# An antibody Fv against a FeoA-like domain

The starting design was an antibody Fv modelled against a ferrous iron transporter FeoA-like domain-containing protein from the PVC group.

Target sequence: MGKIRQTNSAAARTATAAPQSKNEMTLAQLPVGSTATIVKILPNTRGRKRLSDVGIVVGSEILMQAHAPFGGLLRVKVLETSMAIHSDSARNILLKRGKVS

Starting design: VH: QVQLKESGPGLVQPSQTLSLTCTVSGFSLTSYHVNWVRQATGRGLEWMGGVSSSGSTGYNSALKSRLTITRDTSKSQVFLKMHSLQSEDTATYYCARLNFSLSSGTIRLDAWGQGTTVTVSS VL: DIQMTQSPASLSASLGETVTIECRASEDIFKRLAWYQQKPGKSPQLLIYNANKLETGVPSRFSGSGSGTQYSLKINSLQSEDVASYFCQHLLTVPWTFGGGTKLELK

Predicted starting complex, target first:
């Protein structure tokens, strides 16, 4: 009964990471050739201003074009522009699951 | 003159750890990825894992719990360690260079070592 | 994991014939497919990458085709040095699985 309150700064840092749930997908998980709509970009996303300048914002449709092997860089397309994006940034970009269609 | 050469013990006992070395020449480990692929007699080829030009690793989930791939870029060497060997791990082990272009999207294992045969028997 | 189904498992053909080897993926692999030749006692060697691109130094009698889940390797005008086992591999997502192989023999 006394387990309701916990203060844990390490747990708080892990809790701010993008969740891996059945109903959420990150851009880093989008398969090659799939499209999806961006529903959230977490506040601490690396390079957020540069992403916005090229059209990577909430509501945009994004196409996954390539994954670098074993992680690192991804190639994506927004509108008619293709660009490389770090997987670290992509993990903080949440998508509406494309497989529900 | 791209070359890869696998080396290591030919015979190991069950439950022991396999250690293999892939020595490369004609290219830099900081420019290309290197992968391990094995082939058991009477079975097909199995991709085991690899290390990228930046040092990131990827593993076949079937082997991940007992497989570690590392590298020493200054010695042009890639290492495979696999624990808890069993008889089904008897195979020829290859290292192979991956050629990958993010901009063109092309990907292939374009150079292979000669292979080294590992027998797991008591 | 993406499964690769290769057919036929074995094939006998005469010199000068055209042969075709098939490879089916369990899901769309977006042409991230390679073909390899393995002669007896040797390591695999790359023939075709990205479904239809010929690797440098490979004879033009080899060609690849396909998209989606269906891919083919074609050998025109079979030569005696083409006696080998042939493997497809997808390189879309790890694990990068191989087909079961096709052993090609002369009649």
């Amino acid at each position: 009964m006394g387990k309701i309150r916990q203060t844990n700064s390490a747990a708080a840092r892990t809790a701010t990471a993008a969740p891996q749930s059945k109903n959420e997908m990150t851009l880093a998980q989008l398969p090659v050739g799939s499209t999806a709509t961006i529903v959230k970009i977490l506040p601490n996303t690396r390079g957020r201003k540069r992403l916005s300048d090229v059209g990577i914002v909430v509501g945009s449709e994004i196409l996954m074009q390539a994954h670098a092997p074993f992680g690192g860089l991804l190639r994506v397309k927004v509108l008619e522009t293709s660009m490389a994006i770090h997987s670290d940034s992509a993990r903080n970009i949440l998508l509406k699951r494309g497989k529900v269609s | 003159q791209v070359q890869l050469k696998e080396s290591g013990p030919g015979l190991v006992q069950p439950s022991q750890t396999l250690s293999l070395t892939c020595t490369v020449s004609g290219f830099s480990l900081t420019s290309y990825h290197v992968n391990w692929v094995r082939q058991a007699t009477g079975r097909g080829l199995e991709w085991m894992g690899g290390v990228s030009s930046s040092g990131s690793t990827g593993y076949n989930s079937a082997l991940k719990s007992r497989l570690t791939i590392t590298r020493d870029t200054s010695k042009s060497q890639v290492f495979l360690k696999m624990h808890s060997l069993q008889s089904e791990d008897t195979a020829t082990y290859y290292c192979a260079r991956l050629n990958f272009s993010l901009s063109s999207g092309t990907i292939r294992l374009d150079a292979w070592g000669q292979g080294t045969t590992v027998t797991v028997s008591s | 994991d993406i499964q690769m189904t290769q057919s036929p498992a074995s094939l006998s053909a005469s010199l000068g014939e055209t042969v075709t080897i098939e490879c089916r993926a369990s899901e769309d692999i977006f042409k991230r497919l390679a073909w390899y030749q393995q002669k007896p006692g040797k390591s695999p060697q790359l023939l075709i990458y990205n479904a239809n691109k010929l690797e440098t130094g490979v004879p033009s009698r080899f060609s690849g085709s396909g998209s989606g889940t269906q891919y083919s390797l074609k050998i025109n005008s079979l030569q005696s040095e083409d006696v080998a086992s042939y493997f497809c591999q997808h390189l879309l997502t790890v694990p990068w699985t191989f087909g079961g192989g096709t052993k090609l023999e002369l009649k």

Both chains gathered around the target's loop at P69 and F70. CDR-H3 extended to the strand at L73–R75, while the light chain also covered V32 and G33.

Binder residues carry the prefix H: (heavy) or L: (light), target residues carry none, and numbering is sequential along each chain. Every structure and outcome here reflects a computational prediction, not a laboratory measurement.

## Trial 1

H:G50I + H:T57L + H:G58V + L:R32T replaced three CDR-H2 residues that grazed F70 and an arginine hydrogen-bonded to the Q65 backbone. Predicted affinity trailed far behind that of the parent sequence, the best design so far. No reliable pose emerged; the larger side chains may have crowded F70.

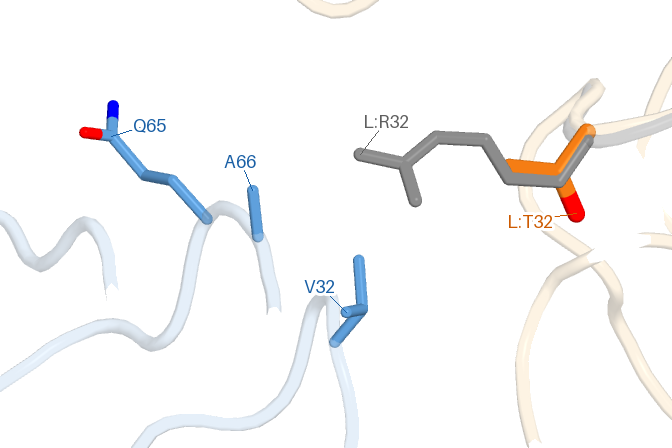
L:R32T overlaid on the parent pose near V32, Q65 and A66, with the old side chain gray, the new orange and the target blue. These views use one predicted model apiece and draw its polar contacts as dashes; the discussion ignores those that don't recur across predictions.

## Trial 2

In H:N35Q + H:F100L + H:L102V + L:F30Y, the original residues had respectively brushed F70, covered A68 and P69, met A66 and L73–R75, and rested on V32 and G33. The combination appeared highly detrimental to modelled binding. It could not be placed confidently, perhaps because both CDR-H3 side chains had shrunk.

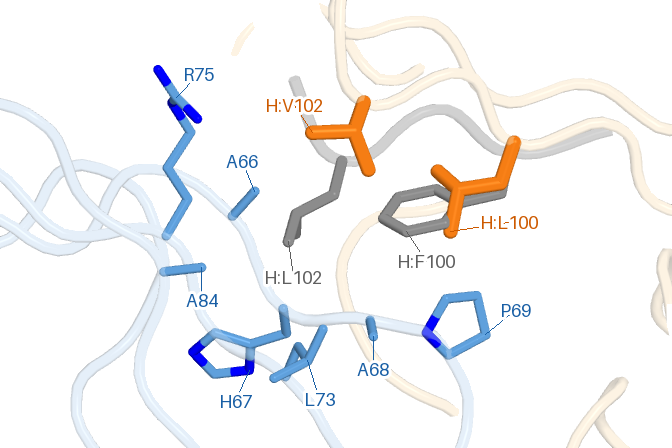
H:L102V and H:F100L overlaid on the parent pose near A66–P69, L73 and R75.

## Trial 3

H:S103D made a serine at the edge of R75 acidic. Put simply, the binder was expected to stick about as before, and the mutation was not kept. The aspartate formed a salt bridge and a backbone hydrogen bond with R75, gains possibly offset by the cost of desolvating the charges.

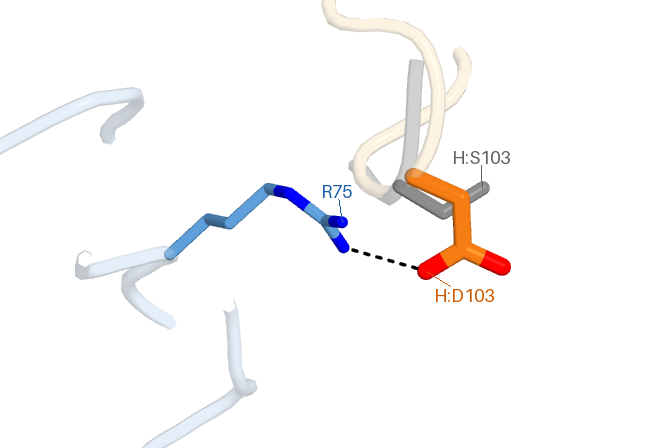
H:S103D beside R75, with the parent overlaid on the new pose.

## Trial 4

H:N35H + H:I107V + L:F30L changed residues skimming F70 and P69, respectively, and the ring against V32 and G33. The variant's computed affinity decreased sharply. Without a dependable pose, the contacts could not explain the loss.

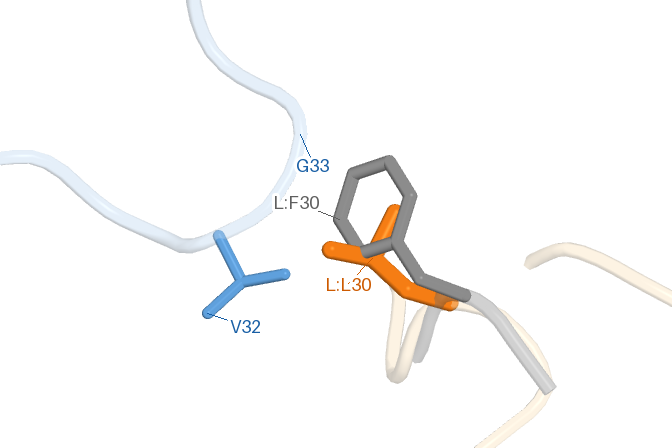
L:F30L beside V32 and G33.

## Trial 5

H:F100V alone replaced the ring lying against A68 and P69. The predicted affinity fell far short of the parent sequence's, and no convincing pose remained. Aromatic rings stack well against proline, and valine was probably too short to cover this surface.

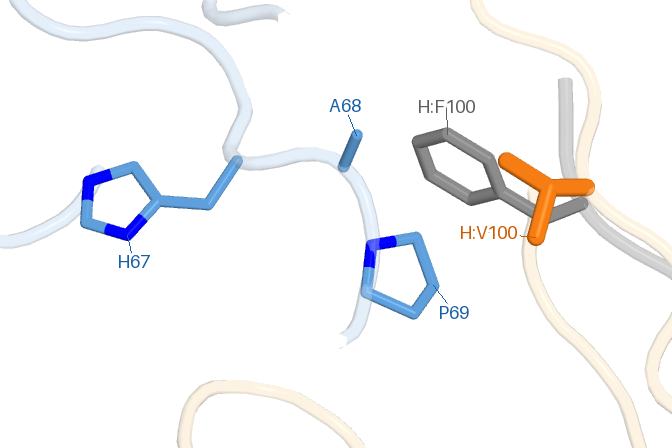
H:F100V overlaid on the parent pose near H67, A68 and P69.

## Trial 6

H:S103R put a positive charge where serine had grazed R75. It appeared inconsequential for predicted binding and was set aside. The arginine also only grazed R75, and tolerance of either charge suggested a solvent-exposed position.

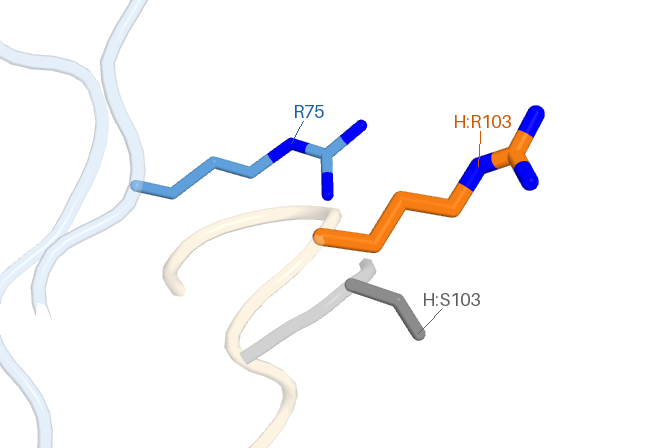
H:S103R beside R75.

## Trial 7

H:N35W + H:V51Y + H:L102F + H:S103D altered two residues bordering F70, the leucine against A66 and L73–R75, and the serine near R75. This binder was predicted to stick much less tightly, and its placement was uncertain. Because H:S103D alone had been neutral, crowding by one or more of the new aromatic groups was the likelier cause.

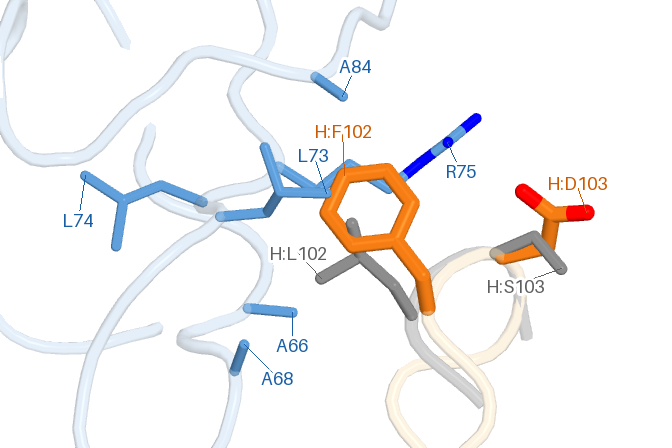
H:L102F and H:S103D overlaid on the parent pose near A66 and L73–R75.

## Trial 8

H:S56R + H:S104T + L:W96Y replaced a serine against F70, a serine without lasting target contact, and a tryptophan against P69 and F70. The variant's predicted affinity increased, and it became the parent sequence. H:R56 lay along F70, G71 and G72, L:Y96 packed against F70, and H:T104 stayed clear. The arginine's reach over the glycines' exposed backbone plausibly helped, although its contribution was not isolated.

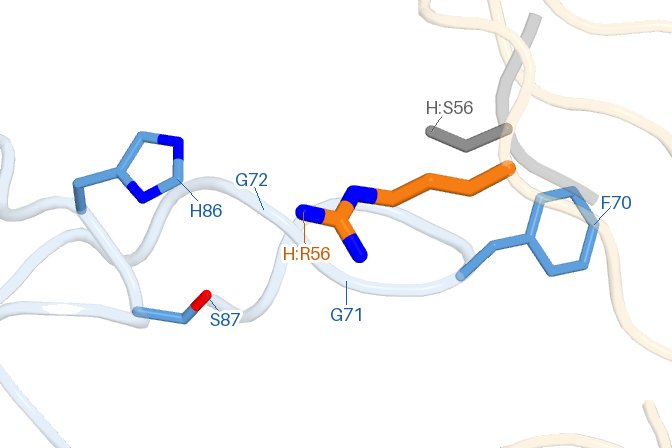
H:S56R beside F70–G72, H86 and S87.

## Trial 9

L:L92Q exchanged a leucine resting on V32 for an amide. The computed affinity exceeded that of the parent sequence, and the mutation was carried forward. Glutamine hydrogen-bonded to the V32 backbone, while H:F100 gained packing against A66 and H67, and L:R32 against V32. The bond, which a leucine side chain cannot make, may have seated both chains more closely.

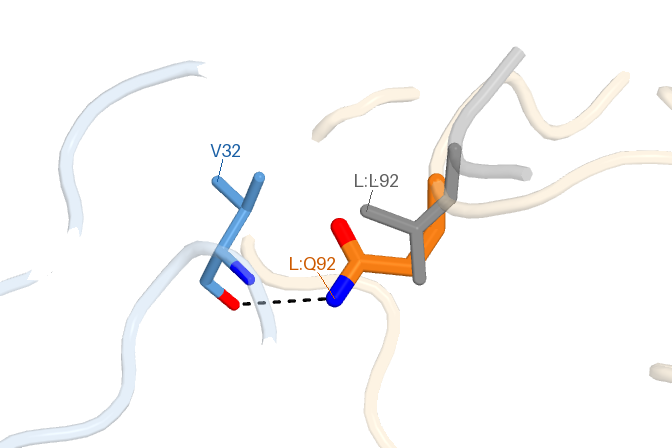
L:L92Q beside V32.

## Trial 10

H:F100L + H:L102A + H:S103A + L:F30S shrank residues that respectively covered A66–P69, met L73–R75, brushed R75 and rested on G33. The set appeared severely detrimental to predicted binding. No trustworthy pose was found, probably because CDR-H3 had lost much of its hydrophobic surface.

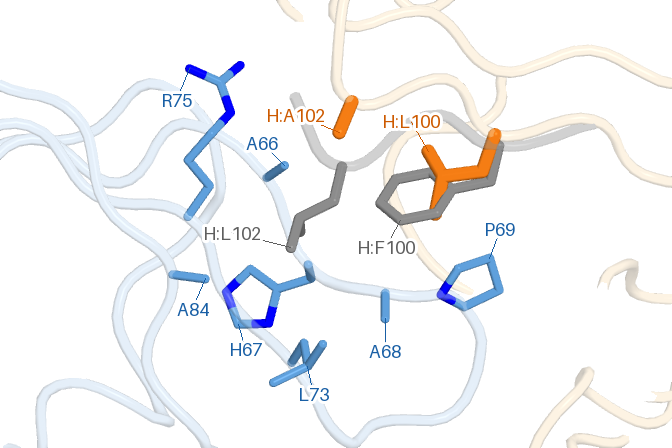
H:F100L and H:L102A overlaid on the parent pose near A66–P69, L73 and R75.

## Trial 11

H:F100V + H:I107L + L:R32T changed the ring over A66–P69, an isoleucine skimming P69, and the arginine touching V32 and bonding to Q65. In short, the binder was expected to hold far less tightly. Its pose was unresolved, and H:F100V, damaging alone in trial 5, could have sufficed to explain the loss.

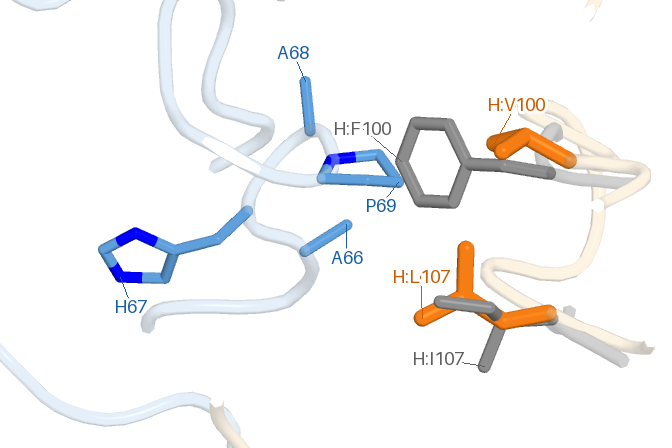
H:F100V and H:I107L overlaid on the parent pose near A66–P69.

## Trial 12

H:L98F enlarged a leucine seated against P69. The variant's modelled affinity decreased. Phenylalanine still met P69, so the contacts gave no clear reason, though a rigid ring may have fitted the space less well.

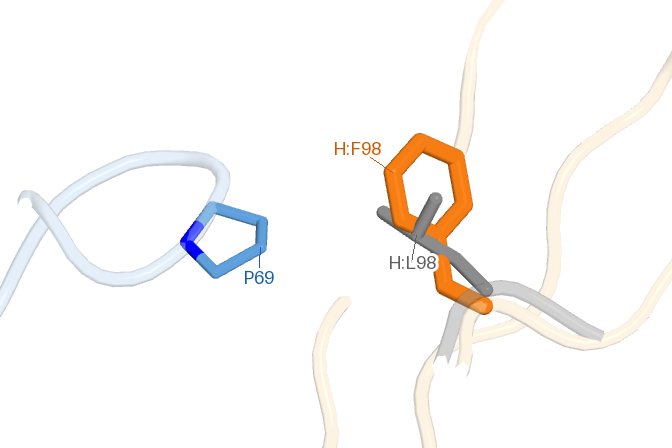
H:L98F beside P69, with the parent overlaid on the new pose.

## Trial 13

H:R56P + H:T104R + L:Y96M replaced the arginine along F70–G72, a threonine clear of the target, and a tyrosine by then only brushing P69 and F70. Predicted affinity lay far below the parent sequence's. H:P56 merely grazed F70, although L:M96 packed against P69, H:H33 gained F70 and H:L102 gained A66. Lost loop coverage, or proline's constraint on CDR-H2, may have outweighed those additions.

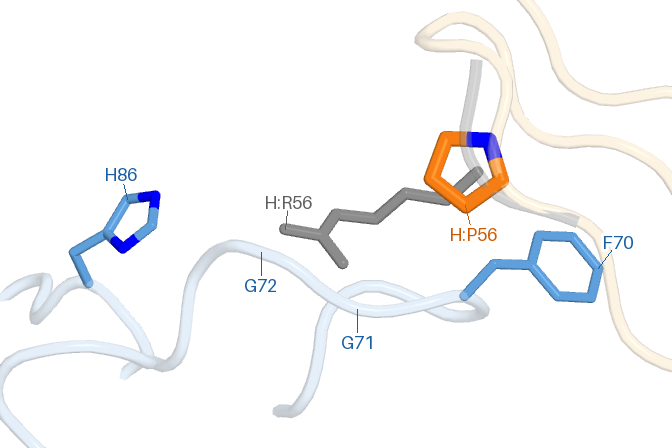
H:R56P beside F70–G72 and H86.

## Trial 14

H:G50R + H:R56S + H:G58S changed two glycines bordering F70 and reverted the arginine along F70–G72. The combination appeared strongly detrimental to computed binding and gave no credible pose. Since the starting design had accommodated H:S56, suspicion also fell on filling the glycine positions, as in trial 1.

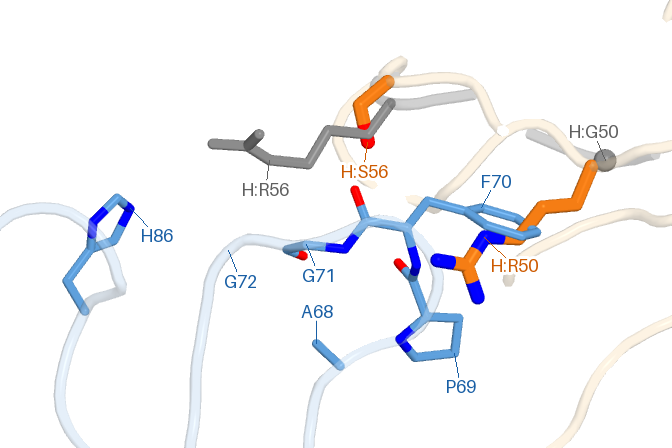
H:R56S and H:G50R overlaid on the parent pose near A68–G72.

## Trial 15

H:H33I + H:S53D + L:F30N + L:R32V replaced a histidine on P69, a serine without steady contact, a phenylalanine on G33, and the arginine engaging V32 and Q65. Put simply, this binder was predicted to stick more tightly, and it became the parent sequence. H:I33 met both P69 and F70, and L:N30 both V32 and G33. H:D53 stayed clear, while L:V32 only brushed the target's V32 and lacked the Q65 bond. Better nonpolar packing around the loop may have compensated, but no single mutation could be credited.

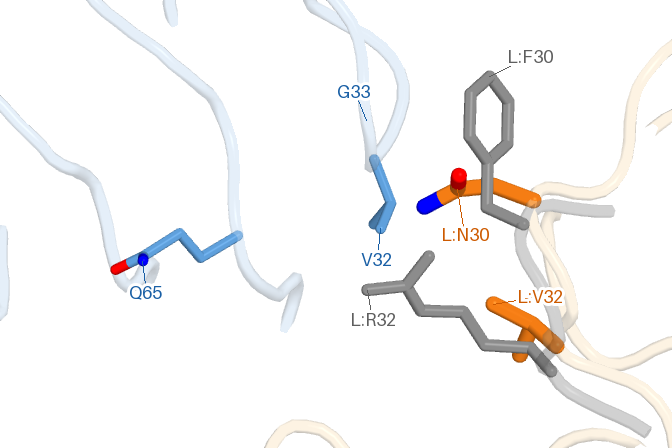
L:F30N and L:R32V beside the target's V32, G33 and Q65.

## Trial 16

H:N35S shortened an asparagine at the margin of F70. The variant's predicted affinity was roughly maintained, and the parent sequence stood. Serine touched F70 just as lightly, suggesting that either small polar residue sufficed.

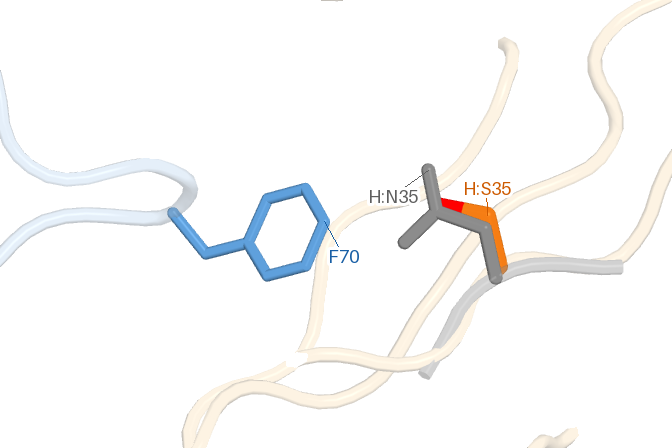
H:N35S beside F70.

## The best design and what the predictions favor

The best design came from trial 15 and carried H:H33I + H:S53D + H:S56R + H:S104T + L:F30N + L:R32V + L:L92Q + L:W96Y. Its predicted binding was far better than the starting design's, with moderate confidence in the modelled interface.

Final design: VH: QVQLKESGPGLVQPSQTLSLTCTVSGFSLTSYIVNWVRQATGRGLEWMGGVSDSGRTGYNSALKSRLTITRDTSKSQVFLKMHSLQSEDTATYYCARLNFSLSTGTIRLDAWGQGTTVTVSS VL: DIQMTQSPASLSASLGETVTIECRASEDINKVLAWYQQKPGKSPQLLIYNANKLETGVPSRFSGSGSGTQYSLKINSLQSEDVASYFCQHLQTVPYTFGGGTKLELK

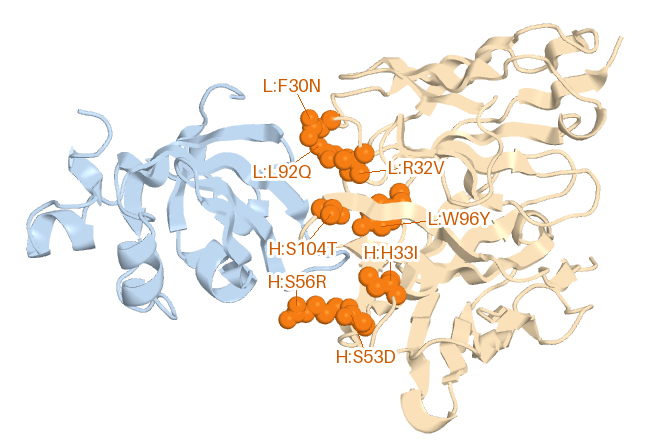
The whole final complex, with the target pale blue, the binder pale orange and side chains that differ from the start as orange spheres.

The predictions favor a largely hydrophobic cradle for P69 and F70, formed by H:I33, H:W47, H:L98, H:F100, L:V94 and L:Y96. Shape matters within it: single mutations support phenylalanine over valine at H:100, but leucine over phenylalanine at H:98. Nearby, they favor glutamine at L:92, bonding to the target's V32 backbone. Combined mutations suggest, less firmly, a long side chain such as H:R56 along F70–G72 and a leucine at H:102 against L73–R75.

Charge at H:103 offers no predicted gain, and the ring at L:30 and the hydrogen bond to Q65 appear dispensable. The predictions disfavor shrinking H:F100 and, on evidence from combinations only, placing proline at H:56 or enlarging H:N35, H:G50 and H:G58 beside F70.